The target was a DUF3284 domain-containing protein from Erysipelotrichaceae.

Target sequence: MEITKLLRGKKETCYHIFIESVLADINANSEDGKVYTETDLHPGFTYYKKLQTKMGKAGRVKVELAQLVPNEVYVAKFYSAQGVNTVSYHLEDEDDDLFGITYSEDFVSDKTSKNLNFSLMSKLYARSSKKKMNLMLNQLQALVDSQE

Starting nanobody, numbered straight along the chain: QVQLQESGGGLVQAGGSLRLSCAASGRTSIIVAMGWFRKAPGKEREFVAAIDLPGGTTYYADSVKGRFAFSRDNAKNTVYLQMNSLKPEDTAVYYCVAMWFLGDSPEEEESYIYWGQGTQVTVSS

Predicted starting complex, target first:
């Protein structure tokens, strides 16, 4: 599933928002007391994220920053018992004060559909619908506006 | 880091009103939504309400629709939840929450990495 849009502003600002946001998540989930910064991040960086279920039992998901190409590509993978979710952002310069963003999602599993926990899958940063993707892009436009 | 400070809780008779407030401070540049969850004794935490800050879209649990309303003061990085027609079932600790850009859904607990300490709301019959 994929969506492409034009946004106002600089793709550099947008990429910085991705980095700042993932650092907030990394540091919120850090168990070693270290405060991570951008210099700690590289392609292949991993951290674990706890997910609360409706029964209150914590699950764990490994998050990998699979691609980090400054100002161009941000790809994260989420490894769970359900399979692997991949979330991708691609940024491209456009004419005067615009940039293109392509957001895509993918899911790969060796489980059959009847063995999948769809409630858990919805919690893996996948937007899962065009409506949610458009909400995300609207939020992103507002964040870029506020930082330029 | 972001800090969330709740206020406005208290004791009120059924049918009464309270206004909760939540002030956000610290590194707020990536916050895209704010909201409230509540925890009653013997129950799991549940979604109450949220607001998408850029668009102003509000989300309410079915149990509070028509009774609770959001407002905000951008100058103070503060949101308010006006709670009207309160019922004994609304008795809970109310937690302010903030969602960052990579959060998925305003109604899902896991979309929030910033949580306040909680404020008690008690509604007597």
């Amino acid at each position: 599933m994929e969506i492409t849009k034009l946004l106002r502003g600089k793709k550099e600002t947008c990429y910085h928002i991705f980095i700042e946001s993932v650092l907030a998540d990394i540091n919120a989930n850090s168990e070693d007391g270290k405060v991570y910064t951008e210099t700690d991040l590289h392609p292949g960086f991993t951290y674990y994220k706890k997910l609360q279920t409706k029964m209150g039992k914590a699950g764990r998901v490994k998050v990998e920053l699979a691609q980090l190409v400054p100002n161009e590509v941000y790809v994260a993978k989420f490894y769970s018992a359900q399979g692997v979710n991949t979330v991708s952002y691609h940024l491209e310069d456009e004419d005067d004060d615009l940039f293109g963003i392509t957001y895509s999602e993918d899911f790969v599993s060796d489980k059959t559909s009847k063995n999948l926990n769809f409630s858990l899958m919805s919690k893996l940063y996948a937007r899962s619908s065009k409506k949610k993707m458009n909400l995300m892009l609207n939020q992103l436009q507002a964040l870029v506006d506020s930082q330029e | 880091q972001v800090q969330l400070q709740e206020s406005g809780g208290g004791l009120v008779q059924a049918g009464g009103s309270l206004r909760l407030s939540c002030a956000a401070s610290g590194r707020t540049s990536i916050i895209v939504a704010m909201g409230w969850f509540r925890k009653a004794p013997g129950k799991e935490r549940e979604f109450v309400a949220a607001i998408d800050l850029p668009g102003g879209t509000t989300y309410y649990a079915d149990s509070v629709k028509g009774r609770f309303a959001f407002s905000r003061d951008n100058a103070k990085n503060t949101v308010y939840l006006q709670m009207n027609s309160l019922k004994p079932e609304d008795t809970a600790v109310y937690y302010c929450v903030a969602m960052w850009f990579l959060g998925d859904s305003p109604e899902e607990e896991e979309s929030y990495i910033y949580w306040g300490q909680g404020t008690q709301v008690t509604v007597s019959s």

All structures and binding outcomes here were predicted from modeled interfaces, and none was measured.

The first design changed the nanobody's CDR1 with I30->T. The isoleucine had rested against E20 and S21 on a target helix. With this change, the predicted interaction was strongly disfavored, and the starting design was kept. No reliable bound structure emerged. Threonine may have given up nonpolar surface without being long enough to find a polar partner.

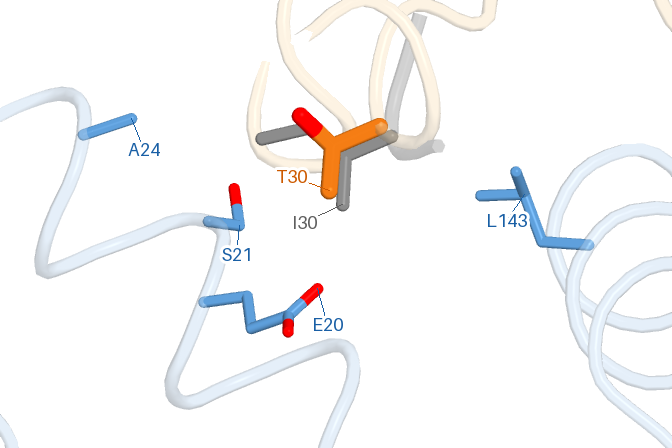
I30->T beside target E20, S21 and L143, with the old side chain gray, the new one orange and the target's residues blue. Only one of the repeated predictions is pictured each time, with dashes for its possible hydrogen bonds; only those that persist from model to model count as bonds in the text.

E110->N altered a CDR3 glutamate that touched target L51 and Q52, hydrogen-bonded to the Q52 backbone and formed a salt bridge with K123. Built from the starting design, it was the stronger binder in the prediction and became the best design so far. Asparagine lost K123 but kept L51 and the backbone bond. Elsewhere, the nanobody's E109 met Q52, and its W100 left target Y125. A shorter, neutral amide may have made the same bond at a lower cost in shedding water.

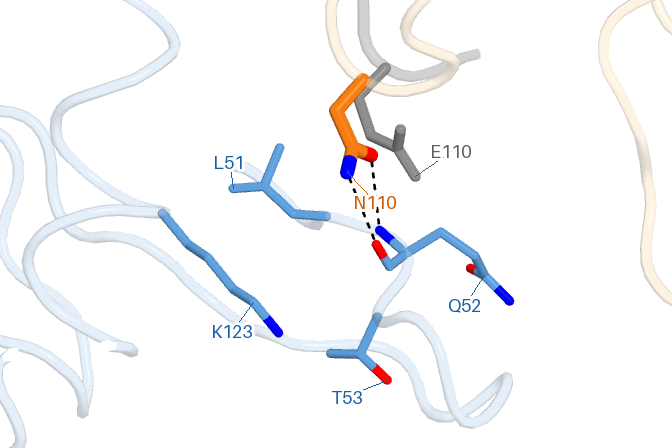
E110->N near target L51, Q52 and K123.

In CDR2, D52->H replaced an aspartate that hydrogen-bonded to target Q139. The predicted effect on binding was highly detrimental, so D52 stayed. Histidine still bonded to Q139 and also lay against it, but the nanobody's L102 lost target V22 and its E109 lost Q52. The ring may have shifted the binder enough to disturb CDR3.

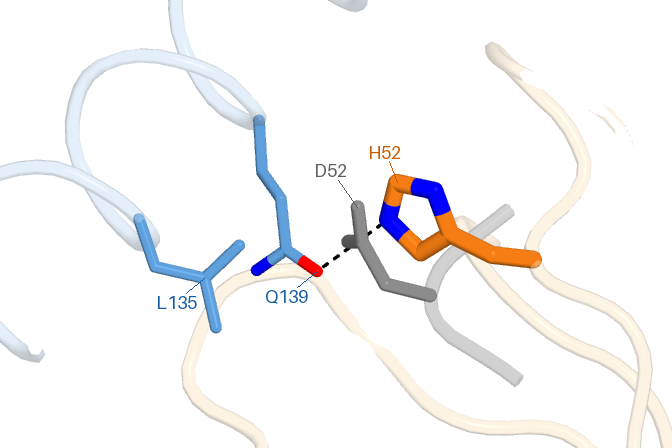
D52->H with target L135 and Q139.

V32->Y changed a CDR1 valine that sat against target Q139 and L143. Against the best design so far, it was predicted to leave a much poorer binder and was dropped. The complex could not be modeled with confidence. Space against this helix was probably too tight for an aromatic ring.

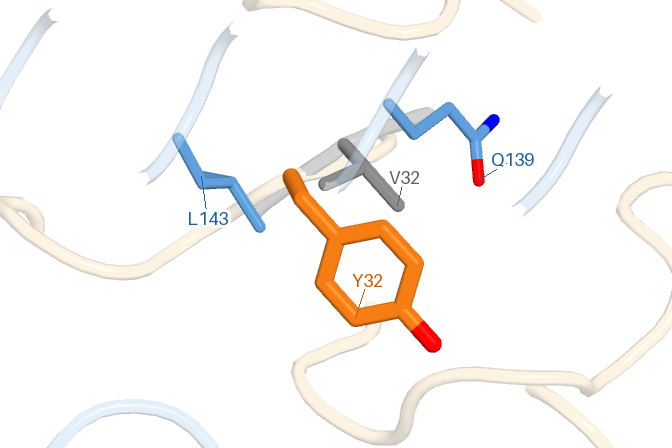
V32->Y facing target Q139 and L143.

I30->N returned to the CDR1 isoleucine, which at this stage touched only target E20. Carrying it, the nanobody was expected to attach more firmly, and the change was kept alongside N110. The asparagine hydrogen-bonded to target Q147. The nanobody's F101 also gained Q139, while its W100 lost D25. Since threonine had fared so differently, polarity alone was not enough, and the amide's reach and geometry probably mattered.

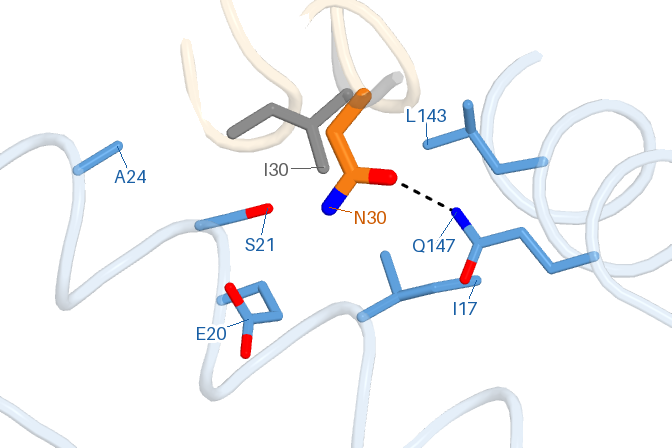
I30->N among target I17, E20, S21 and Q147.

N110->I replaced the CDR3 asparagine that lay along L51 and Q52 of a target strand and bonded to the Q52 backbone. Under this variant, the modeled interaction was disfavored, and N110 stayed. Isoleucine touched K49 and L51, but its side chain could not hydrogen-bond. The nanobody's F101 traded Q139 for Y89, its D104 lost a salt bridge to K132, and its I113 lost A28. Nonpolar contact apparently did not make up for these losses.

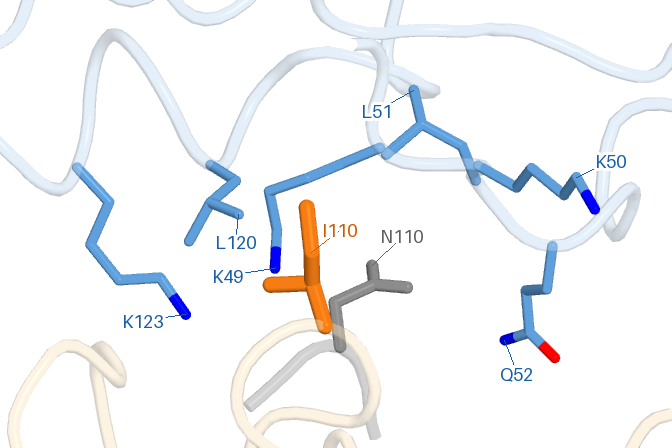
N110->I beside target K49, L51 and Q52.

N110->H put a polar ring in place of the same asparagine and its bond to target Q52. Built from the best design so far, it was the weaker predicted binder and was set aside. Histidine held only L51, while the nanobody's D52 gained L135 and its F101 lost Q139. Histidine can donate a hydrogen bond, but the ring probably could not aim one at this backbone.

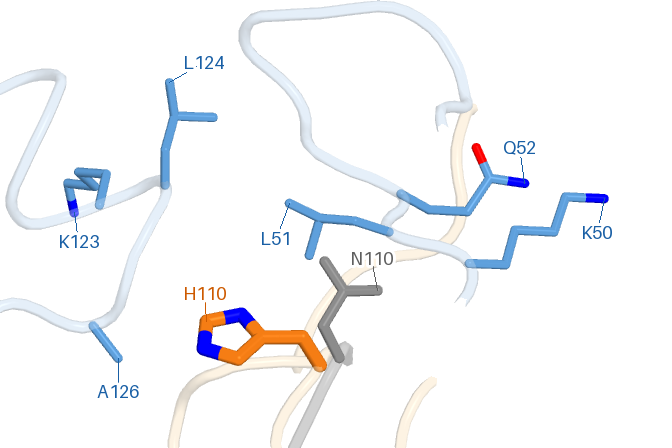
N110->H near target L51, Q52 and K123.

N110->T offered a small hydroxyl-bearing side chain for the contacts with target L51 and Q52. Its computed effect on binding was detrimental, so asparagine remained. Threonine touched only L51, and nothing else shifted. All three replacements for asparagine had lost the Q52 backbone bond, which made that loss the likeliest shared cause.

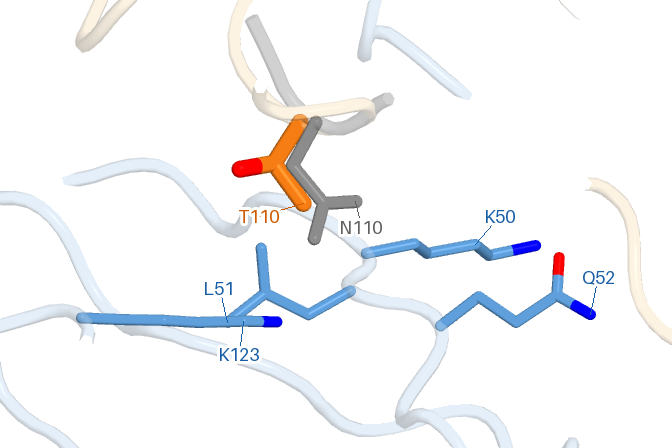
N110->T next to target L51 and Q52.

Further along CDR3, I113->V shortened a side chain that covered target A24, D25 and A28. This was predicted to leave a far poorer binder than the best design so far, and I113 was retained. Valine only grazed those three residues. Alanines leave a shallow patch on a helix, and isoleucine's extra carbon was probably needed to reach it.

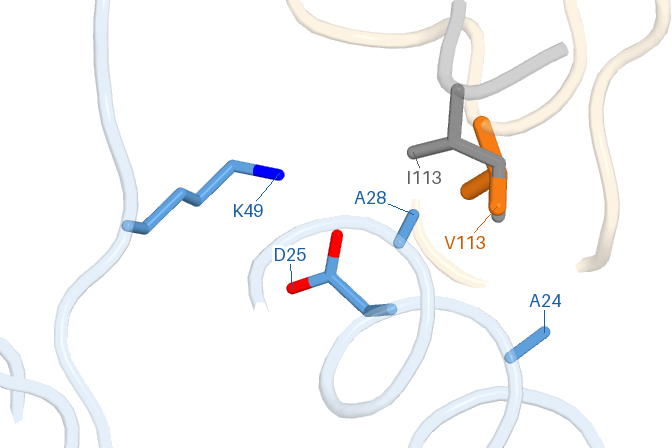
I113->V over target A24, D25 and A28.

F101->Y added a hydroxyl to the CDR3 phenylalanine nestled among target I17, F18, S21, M136, Q139, L140 and L143. Carrying it, the nanobody was expected to attach much less firmly, and it was discarded. The model found no dependable binding arrangement. This largely hydrophobic pocket probably had neither room nor a partner for the hydroxyl.

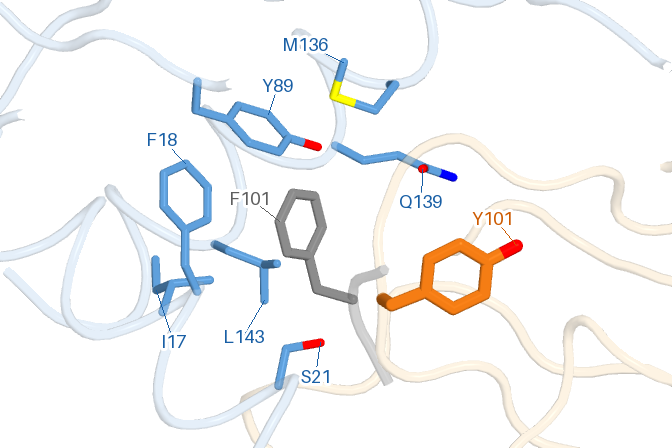
F101->Y among target I17, F18, Y89, M136 and L143.

D52->H was tried again, now with N30 present, replacing the aspartate bonded to target Q139. The predicted interaction was strongly disfavored, and the best design so far stood. This time no trustworthy complex was obtained. The similar result in two backgrounds suggested that histidine itself suited the site poorly.

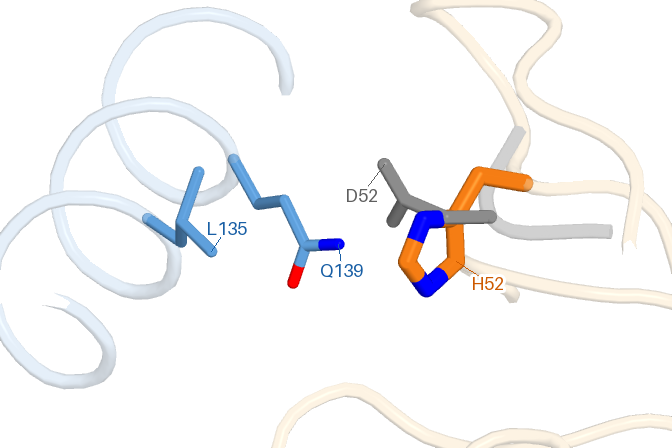
D52->H in the N30 background, with target L135 and Q139.

F101->S put a small polar residue in place of the ring that filled the pocket between target I17, F18, M136, L140 and L143. It was by far the weaker predicted binder and went no further. Its placement on the target was uncertain. Serine would have left the pocket mostly empty, so together with tyrosine it pointed to a need for a closely fitting nonpolar group.

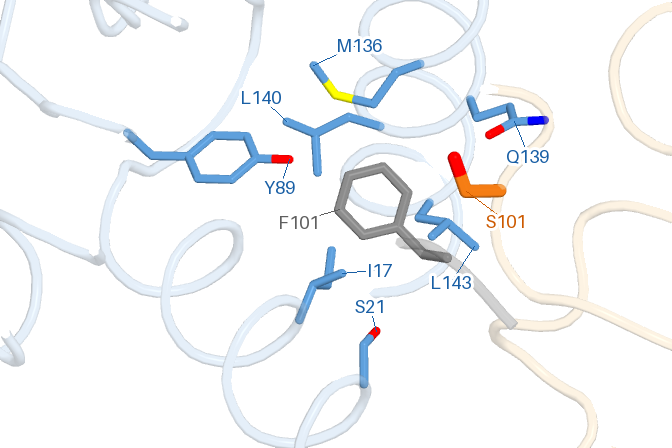
F101->S laid onto the earlier design's pose, with target I17, M136, L140 and L143.

D52->L exchanged the aspartate bonded to target Q139 for a hydrocarbon of similar shape. The modeled effect on binding was detrimental, and D52 was kept. Leucine leaned on L135 instead, and the nanobody's F101 lost Q139 as well. The missing bond probably contributed, but histidine had once kept it and fared worse, so compact shape or negative charge may also have counted.

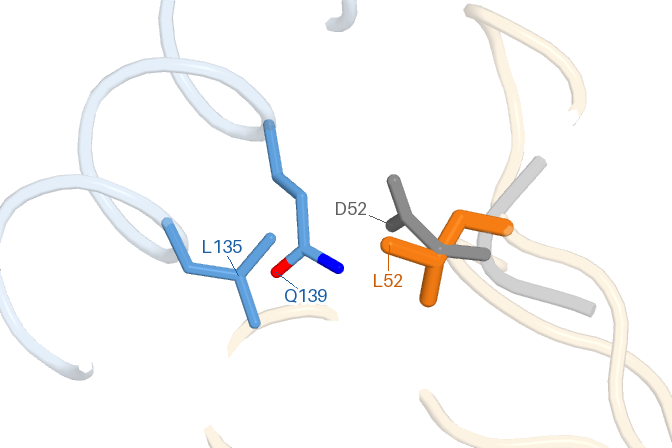
D52->L near target L135 and Q139.

G55->F added a ring at a CDR2 glycine that had no lasting contact with the target. Against the best design so far, it was predicted to give a poorer binder and was not adopted. Phenylalanine lay on N138 and Q139, while the nanobody's P54 and F101 both lost Q139. The ring seemed to displace existing contacts in making its own.

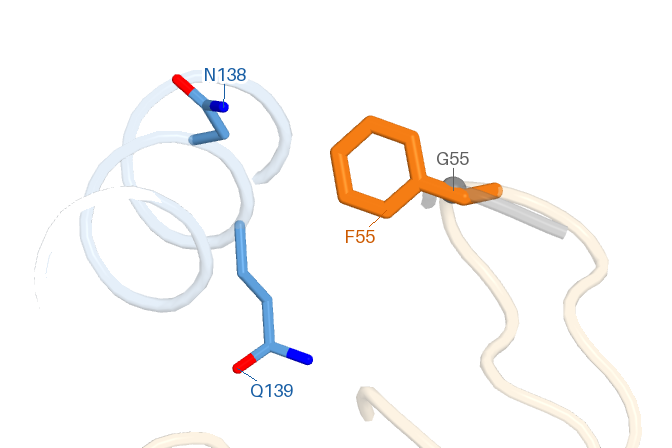
G55->F against target N138 and Q139.

G55->N placed an amide at that same noncontacting glycine. With it, the nanobody was expected to attach about as firmly as before, so G55 stayed. Asparagine touched target L135 and hydrogen-bonded to its backbone and to N138, but the nanobody's D104 lost its salt bridge to K132. The gains and the loss may have canceled out.

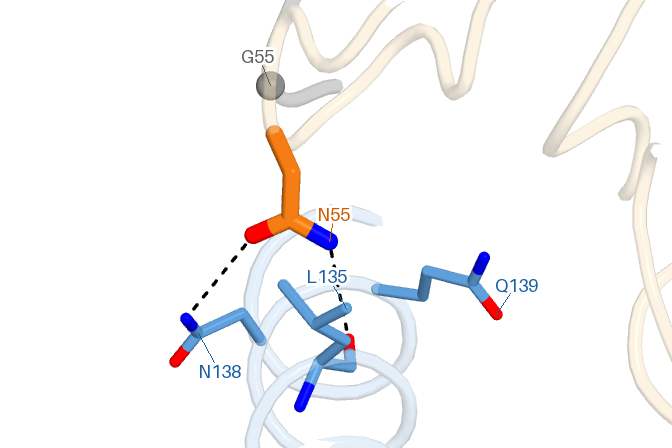
G55->N with target L135, N138 and Q139.

I113->Y enlarged the CDR3 residue lying over target A24, D25 and A28. Under this variant, the computed interaction was heavily disfavored, and isoleucine remained. Tyrosine kept D25 and reached K49, forming a hydrogen bond there, but left both alanines. As with valine, poor coverage of that nonpolar patch was the likely problem.

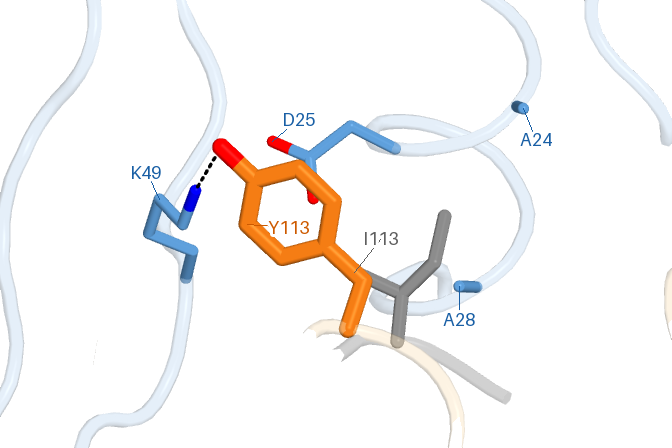
I113->Y near target A24, D25, A28 and K49.

W100->V trimmed a CDR3 tryptophan that rested on target E20, S21 and A24. Built from the best design so far, it was the stronger predicted binder and took its place. Valine only brushed S21 and A24, and the nanobody's D52 gained L135. Those contacts did not really explain the gain, though removing bulk beside F101 may have let the loop settle more comfortably.

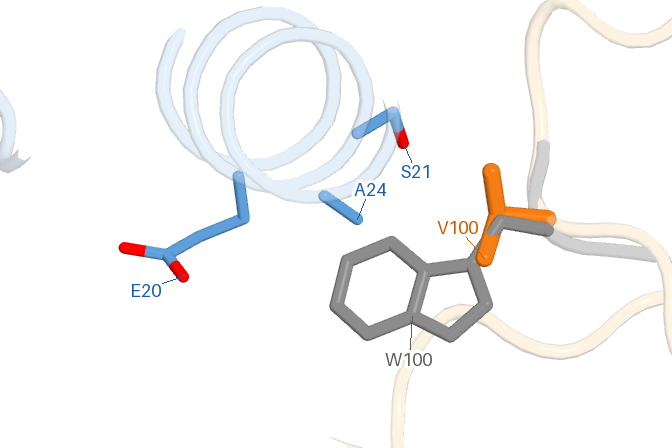
W100->V beside target E20, S21 and A24.

G103->K was made with V100 in place, at a CDR3 glycine that by then had no persistent target contact. Its predicted effect on binding was detrimental, and glycine was kept. Lysine touched target V87 and formed a salt bridge with target E105, so the new contacts did not account for the decline. The loop may have needed glycine's backbone freedom.

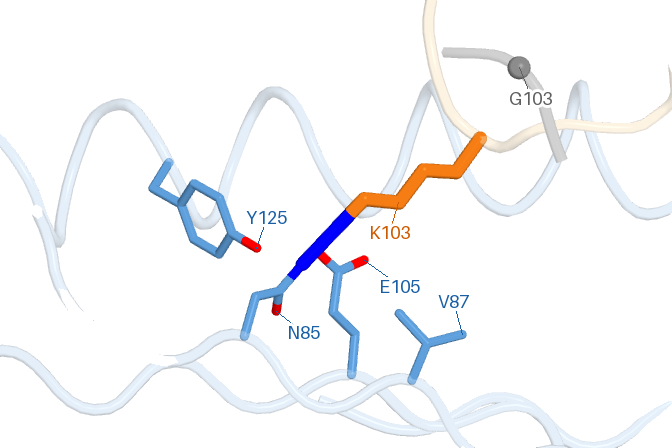
G103->K, with the old binder laid onto the new pose, near target V87 and E105.

The best design overall carried I30->N/W100->V/E110->N. It was predicted to bind far better than the start, with a confidently modeled interface.

Final sequence: QVQLQESGGGLVQAGGSLRLSCAASGRTSNIVAMGWFRKAPGKEREFVAAIDLPGGTTYYADSVKGRFAFSRDNAKNTVYLQMNSLKPEDTAVYYCVAMVFLGDSPEEENSYIYWGQGTQVTVSS

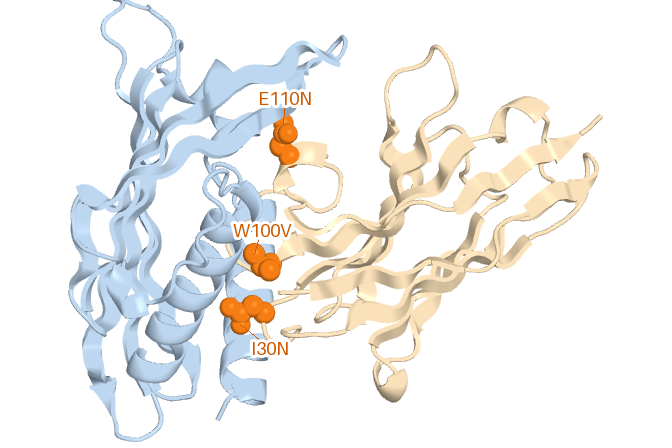
The whole final complex, with the target pale blue, the binder pale orange and the side chains that differ from the start as orange spheres.

For this target, the predictions favored a nanobody anchored by F101 in the hydrophobic pocket of target I17, F18, Y89, M136, L140 and L143. Around it, they favored closely sized nonpolar residues: V32 against target Q139 and L143, and I113 over target A24, D25 and A28. The nanobody's P54 on Q139 and A142, and its L102 on S21 and V22, also contributed contacts but were never varied.

At the polar sites, the predictions favored compact, well-placed hydrogen-bonding groups. In the final model, the nanobody's N30 bonded to target S21, Q147 and the I17 backbone, its D52 to Q139, and its N110 to the Q52 backbone. Salt bridges from its R27 to E20 and its D104 to K132 were present but not tested directly.

The predictions preferred valine to tryptophan at nanobody position 100 and gave no reason to replace the glycines at 55 and 103. They argued against the rings tried at 32, 52, 55, 110 and 113, threonine at 30, hydroxyl-bearing residues at 101, shortening 113, and giving up the hydrogen bonds at 52 or 110 for nonpolar contact.